Designing a helical minibinder against a UPF0235 protein

How can a small helical protein grip a surface that mixes charged side chains with glycine, alanine and proline? Charges need partners to compensate for the water they lose, while small residues offer little to hold beyond backbone and shallow nonpolar patches. The strands and loops of this site on UPF0235 protein HOK11_00330, from Alphaproteobacteria, pose both problems.

Target sequence: MGVDRPWEVHKDGIRLRLRVTPRARHNAINGILDASAETGGPALKVSVTAPPADGKANAAVLALLAKALHVPKSSLSVIAGAAGRNKLIHIPGDGPTLIPMLEALVDEEAGSTAPKRGNERAKK

Starting binder: DDDDDDDFFSADFLRAFRIMRRIDELFDQFYDALEAGDIEAAASALVAAFYLFRRAREDADLGSAESLFFREHRNYYWMNLRDALEELLSQ

Structure prediction before any mutation:
Amino acid sequence: MGVDRPWEVHKDGIRLRLRVTPRARHNAINGILDASAETGGPALKVSVTAPPADGKANAAVLALLAKALHVPKSSLSVIAGAAGRNKLIHIPGDGPTLIPMLEALVDEEAGSTAPKRGNERAKK
Amino acid sequence: DDDDDDDFFSADFLRAFRIMRRIDELFDQFYDALEAGDIEAAASALVAAFYLFRRAREDADLGSAESLFFREHRNYYWMNLRDALEELLSQ
């Protein structure tokens, strides 16, 4: 009931739920995987080209998030599910500052997924 | 009040932490085995991971290491076990 976003605010930052698709064509953030009766909450969908094990997928995920959130990659950590597709990420910092960035990221990915063929790549 | 700092090293907490790390290693073994086409090894790793997940959950419910952080780990391991089983069965 209270879990409507893939993130939760904690004292020292934000914990972000991820669903990772390994061996994808591109590293990308792909919107929200909605909660189901079995998932326990929504997750941010992320694609990485790396395989699911050996830490390579984790490194790619952290790099992608660090770029999207404008935070140092070294400050991010995988705190659960390091070897699986469902991961929990810790994002240190000020929750009120981070939440608007996360909301904008989710809105842009959800709104632009279908219509971003070529035209959005025309560079503004 | 003795030493609050010593709670980090309680035997129950350290046991739960080590089991969680072992489950991560078994997931790595599972994915390595699938990549190699070794379905029997993948199944063995997954069964072992599921068994340790049940033990870690039960120990946390009875032990002193239970926390919001540990409960969030439990959910992620459960979801990853389900995903791994589905992937194994799709072979």

Nothing here is measured: all structures and effects on binding are a model's predictions. Each mutant is made from the current lead, initially the starting binder. Residues belong to the binder unless assigned to the target.

1. What does p.Asp24Glu + p.Ala65Val + p.Tyr76Lys do? It is predicted to diminish binding. In the lead, Asp24 on helix 1 grazes target Ala82 and Ala83, loop residue Ala65 makes no steady contact, and Tyr76 on helix 3 rests against target Ala80, Asn86, Lys87 and Leu88. The mutant has no reliable pose. Losing the ring is a plausible cause, though not isolated here.

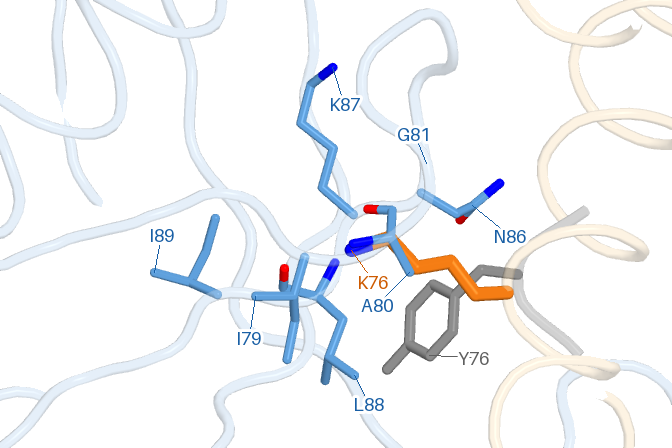
p.Tyr76Lys overlaid on the lead's pose near target Ala80 and Leu88, with the old side chain gray, the new orange and target residues blue. In every panel, a dashed line is a polar contact in that particular model; the text counts only contacts that most of the models share.

2. How does p.Glu87Arg fare? Predicted affinity falls. Glu87 on helix 3 only brushes target Arg85, yet the mutant cannot be placed confidently. Reversing the charge probably sets two repelling arginines side by side.

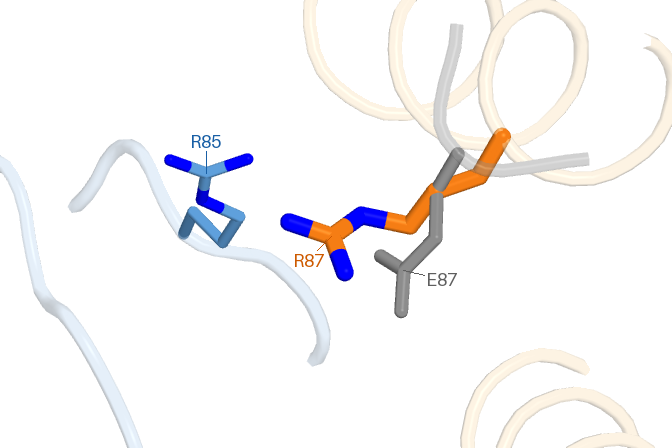
p.Glu87Arg beside target Arg85.

3. What follows from p.Tyr76Lys + p.Met79Glu? The pair is computed to be unfavorable. Met79 lies against target Thr39 and Asn86, extending the patch covered by Tyr76. No dependable pose emerges, perhaps because both packing residues become charges that are costly to bury.

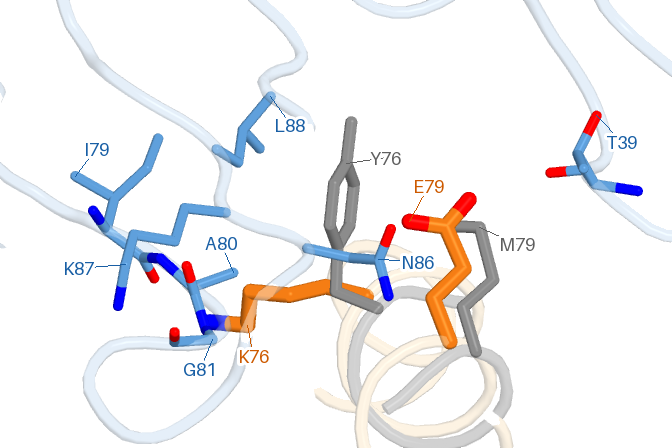
p.Tyr76Lys + p.Met79Glu overlaid on the lead's pose near target Thr39, Asn86 and Leu88.

4. Does p.Glu35Asp change anything? Predicted affinity is essentially unchanged, so Glu35 stays. The shorter acid on helix 1 keeps the salt bridge to target Arg23, suggesting that either length serves. Elsewhere, Asp28 comes near the like-charged target Asp54.

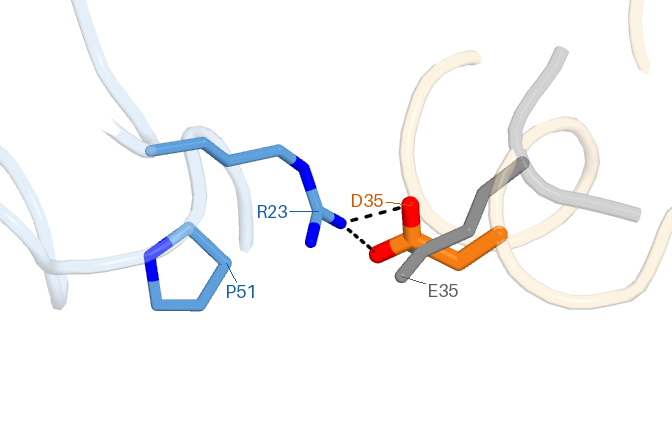
p.Glu35Asp with target Arg23 and Pro51.

5. What about p.Glu72Met + p.Asn80Ser? This mutant is predicted to destabilize the complex. In the lead, Glu72 forms a salt bridge with target Arg15, while Asn80 hydrogen-bonds to the backbone of target Arg85 and Asn86 and to the latter's side chain. Methionine lacks the charge and serine may lack the reach, but the mutant's pose is too uncertain to tell.

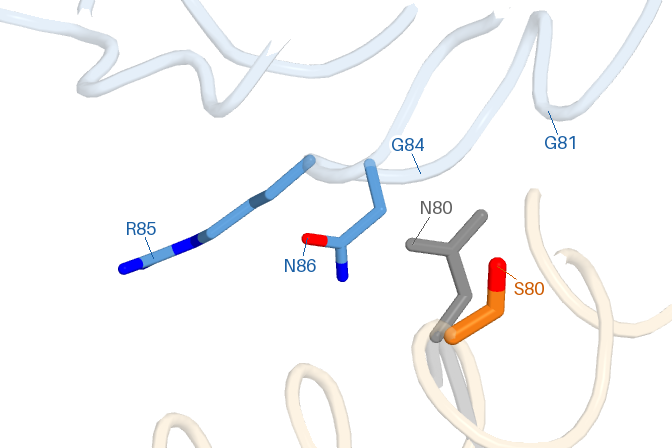
p.Asn80Ser overlaid on the lead's pose near target Arg85 and Asn86.

6. What is the effect of p.Tyr31Leu? It is predicted to diminish binding. Tyr31 on helix 1 lies against target Pro52 and Ala53, and leucine yields no trustworthy pose. Aromatic rings stack well on proline, so hydrophobicity alone may be insufficient.

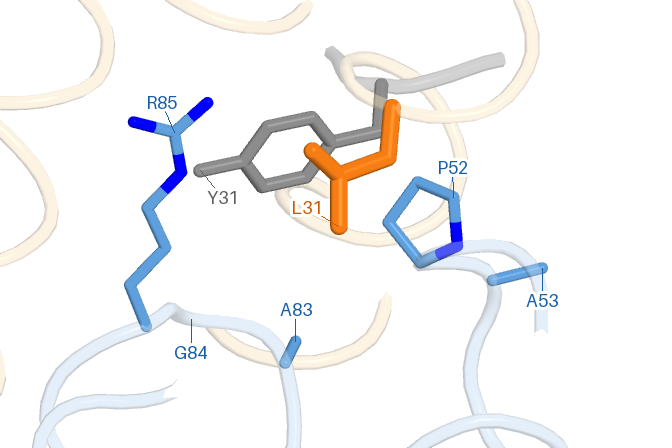
p.Tyr31Leu near target Pro52 and Ala53.

7. How does p.His73Asp + p.Arg82Leu + p.Asp83Leu compare? Predicted affinity falls. In the lead, His73 hydrogen-bonds to the backbone of target Ile79, Arg82 pairs with target Glu38, and Asp83 engages target Arg19 and Asn86. Leucines cannot form either salt bridge, but with no reliable pose, the blame cannot be apportioned.

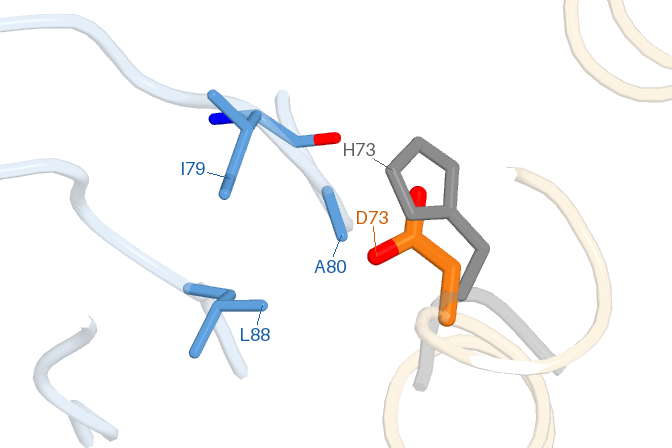
p.His73Asp overlaid on the lead's pose near target Ile79 and Ala80.

8. What happens with p.Met79Ala + p.Asn80Leu? The combination is computed to be unfavorable, and its placement is uncertain. Alanine shortens the side chain that reaches target Thr39. Leucine resembles asparagine in size but cannot supply its hydrogen bonds to target Arg85 and Asn86. Either loss could matter.

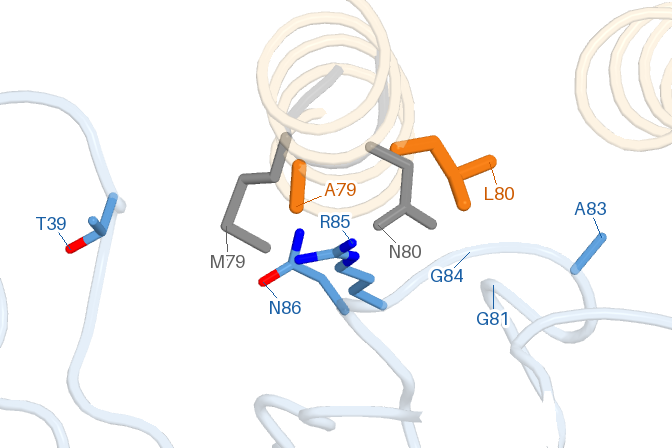
p.Met79Ala + p.Asn80Leu overlaid on the lead's pose near target Thr39 and Asn86.

9. And p.Glu72Gln + p.Arg82Lys + p.Glu87Arg? It is predicted to destabilize the complex, leaving no convincing pose. Lysine keeps the charge facing target Glu38, but glutamine removes the one facing target Arg15. Arg87, already unfavorable alone, may suffice to explain the result.

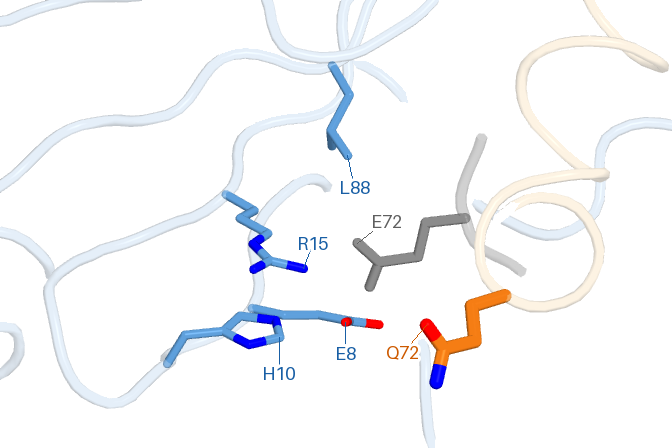
p.Glu72Gln overlaid on the lead's pose near target Arg15 and Leu88.

10. How does p.His73Gln + p.Tyr76Phe fare? It is predicted to boost binding and becomes the current lead. Gln73 preserves the hydrogen bond to the backbone of target Ile79. Phe76 keeps tyrosine's packing partners and adds target Arg17. A ring without a hydroxyl may settle more easily here, although either substitution could contribute.

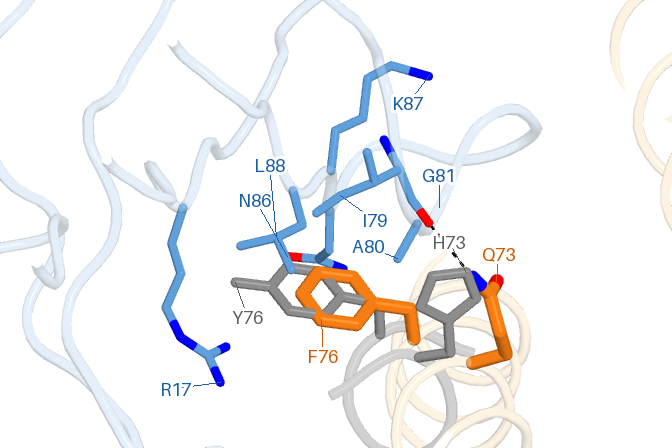
p.His73Gln + p.Tyr76Phe with target Arg17, Ile79 and Leu88.

11. What does p.Asn80His do? Predicted affinity falls sharply. Asn80 fits against target Gly84 and Asn86 while bonding to the neighboring target backbone, and histidine gives no credible pose. Although polar, its bulkier ring probably cannot reproduce the amide's hydrogen-bond geometry.

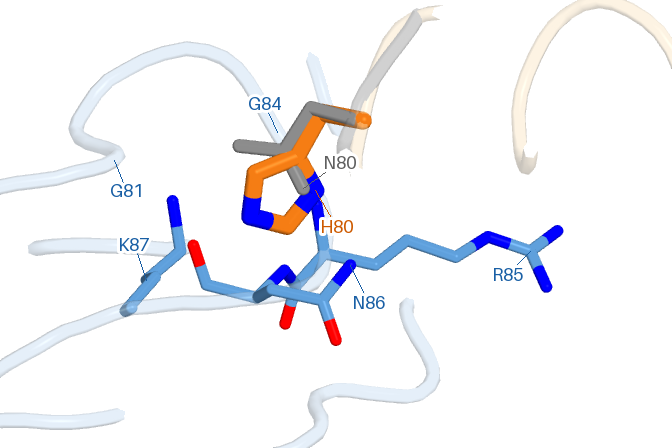
p.Asn80His overlaid on the lead's pose near target Gly84, Arg85 and Asn86.

12. What comes of p.Glu72Asp + p.Phe76Tyr + p.Glu87Asp? The set is computed to be unfavorable. The shortened acids keep the lead's salt bridges, to target Arg15 and, by now, target Arg85, which Asp83 also comes to touch. Tyr76 loses contact with target Arg17, which fits a preference for phenylalanine without proving it.

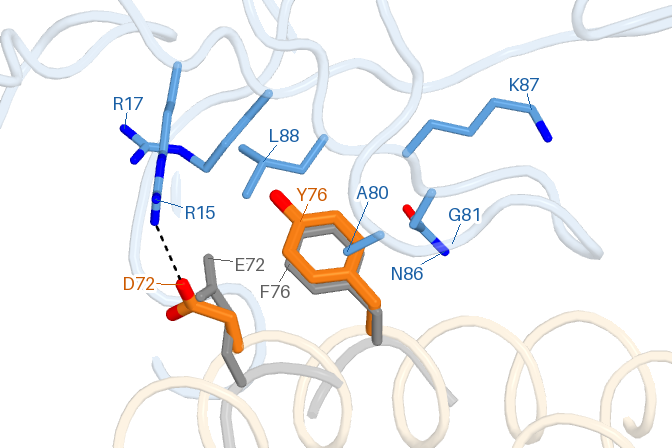
p.Glu72Asp + p.Phe76Tyr with target Arg15, Arg17 and Leu88.

13. What about p.Phe27Ala + p.Asp28Val + p.Asn80Arg? It is predicted to destabilize the complex severely, and no pose is dependable. Valine removes a like charge near target Asp54, but alanine strips away the ring covering target Ala83, and arginine replaces the hydrogen-bonding Asn80. These losses probably outweigh any electrostatic relief.

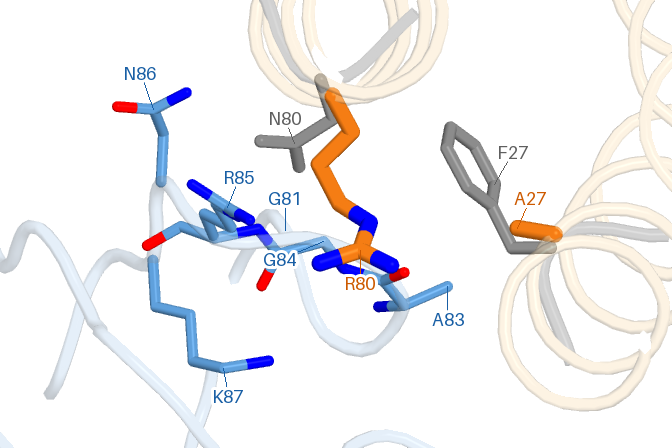
p.Phe27Ala + p.Asn80Arg overlaid on the lead's pose near target Ala83 and Asn86.

14. What is the effect of p.Asp59Thr? Predicted affinity rises sharply, making this mutant the current lead. Neither side chain at this helix 2 position steadily touches the target, so contacts do not explain the gain. An effect on the binder's own fold or charge is possible.

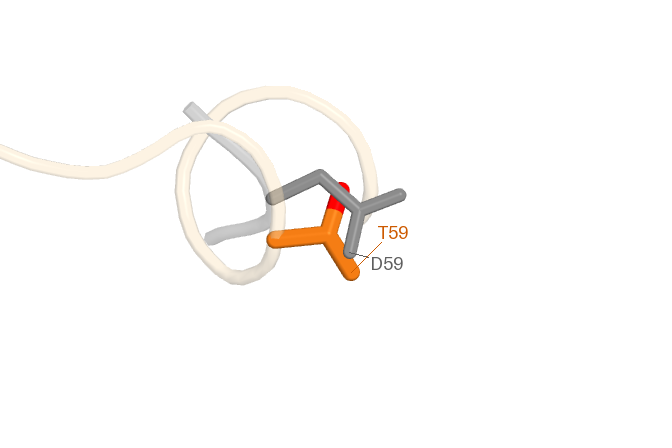
p.Asp59Thr, with no target residue close enough to draw.

15. And p.Leu68Arg? It is predicted to diminish binding. This helix 3 position has no persistent target contact before or after, so the contacts leave the loss unexplained.

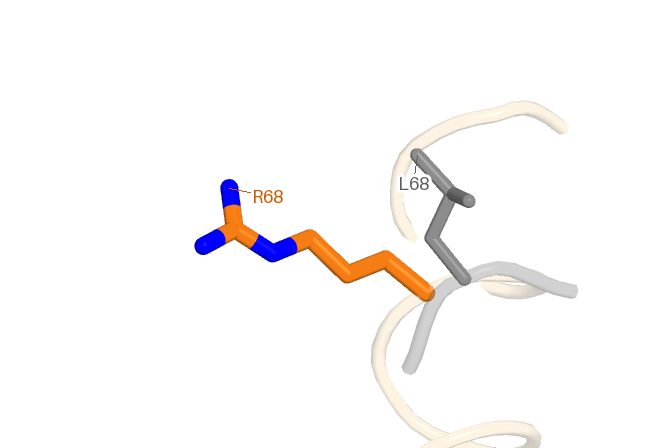
p.Leu68Arg, with no target residue within drawing range.

16. How does p.Phe76Leu + p.Asn80Ser + p.Arg82Ser compare? It is computed to be strongly unfavorable. The lead's Phe76 now also covers target Gly81, Asn80 bonds to the target backbone, and Arg82 leans on target Glu38. Shrinking all three probably undermines the grip of helix 3, though the mutant offers no reliable pose to inspect.

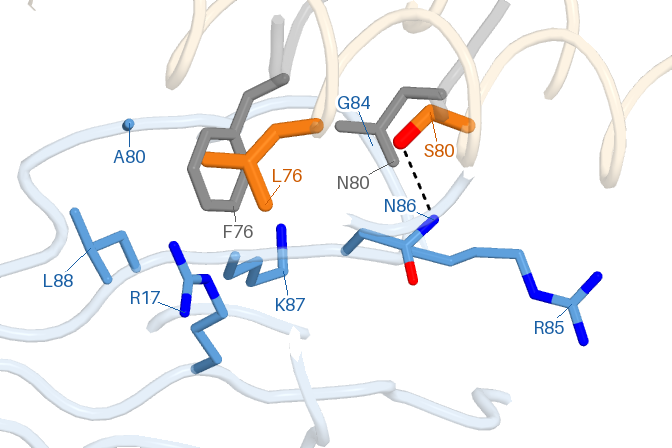
p.Phe76Leu + p.Asn80Ser with target Arg17, Arg85 and Asn86.

17. What follows from p.Asp24Val + p.Asn80Tyr + p.Arg82His? Predicted affinity falls steeply, and the binding geometry is unresolved. In the lead, Asp24 touches target Ala83 and Arg82 touches target Glu38. Tyrosine may be too large for the niche of Asn80, consistent with the histidine result, but the other substitutions could contribute.

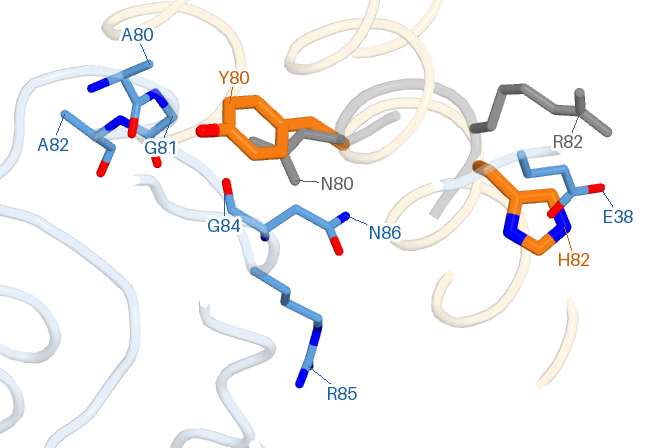
p.Asn80Tyr + p.Arg82His overlaid on the lead's pose near target Glu38 and Asn86.

18. What does p.Phe27Leu do? It is predicted to diminish binding greatly. Phenylalanine sits against target Ala83, which leucine merely skims. Asp24 and Tyr77 gain hydrogen bonds to the target backbone, but Glu72 loses its bridge to target Arg15, Gln73 its bond to target Ile79, and Phe76 its contact with target Gly81. This helix 1 ring may therefore help seat helix 3.

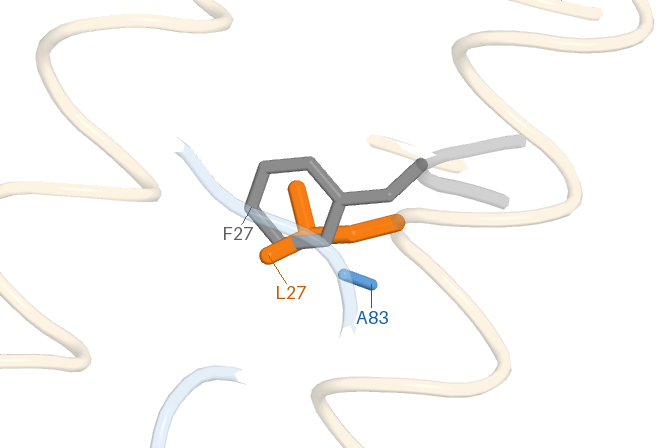
p.Phe27Leu beside target Ala83.

19. What happens with p.Asp32Asn + p.Gly63Ala + p.Glu87Asp? It is predicted to stabilize the complex and becomes the current lead. On helix 1, Asn32 replaces a like-charge encounter with target Asp54 by a hydrogen bond. Loop residue Ala63 makes no steady contact. Asp87 keeps the salt bridge to target Arg85, and Asp83 adds another to it. Relieved repulsion is a plausible explanation, but no substitution is isolated.

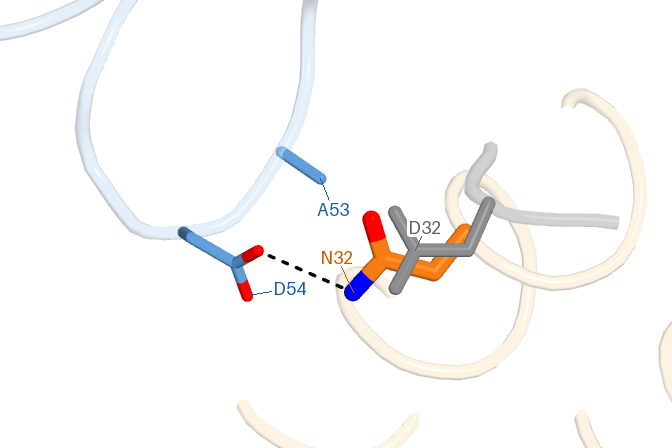
p.Asp32Asn with target Ala53 and Asp54.

The best design overall is mutant 19, which carries p.Asp32Asn + p.Asp59Thr + p.Gly63Ala + p.His73Gln + p.Tyr76Phe + p.Glu87Asp. Its interface is confidently modelled, and its predicted binding is far better than the starting binder's.

Final sequence: DDDDDDDFFSADFLRAFRIMRRIDELFDQFYNALEAGDIEAAASALVAAFYLFRRARETADLASAESLFFREQRNFYWMNLRDALEDLLSQ

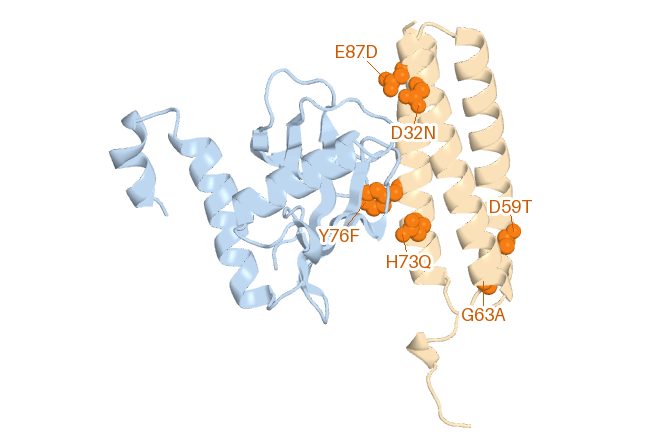
The final complex, with the target pale blue, the binder pale orange and side chains that differ from the start as orange spheres.

What does this target want from a binder? On helix 3, the predictions favor a compact amide at position 80 for the backbone of target Arg85 and Asn86, and an aromatic ring at 76, best seen as Phe76 together with the hydrogen-bonding Gln73. Met79 adds packing, while acids at 72, 83 and 87 meet target Arg15, Arg19 and Arg85.

On helix 1, they favor aromatic rings at 27 and 31 against target Ala83 and Pro52, either acid at 35 for target Arg23, and possibly a neutral amide at 32 beside target Asp54. Away from the interface, they prefer threonine to aspartate at 59 and leucine to arginine at 68. They argue against replacing Asn80, trading the interface rings for leucine or other nonaromatic side chains, and placing a positive charge at 87.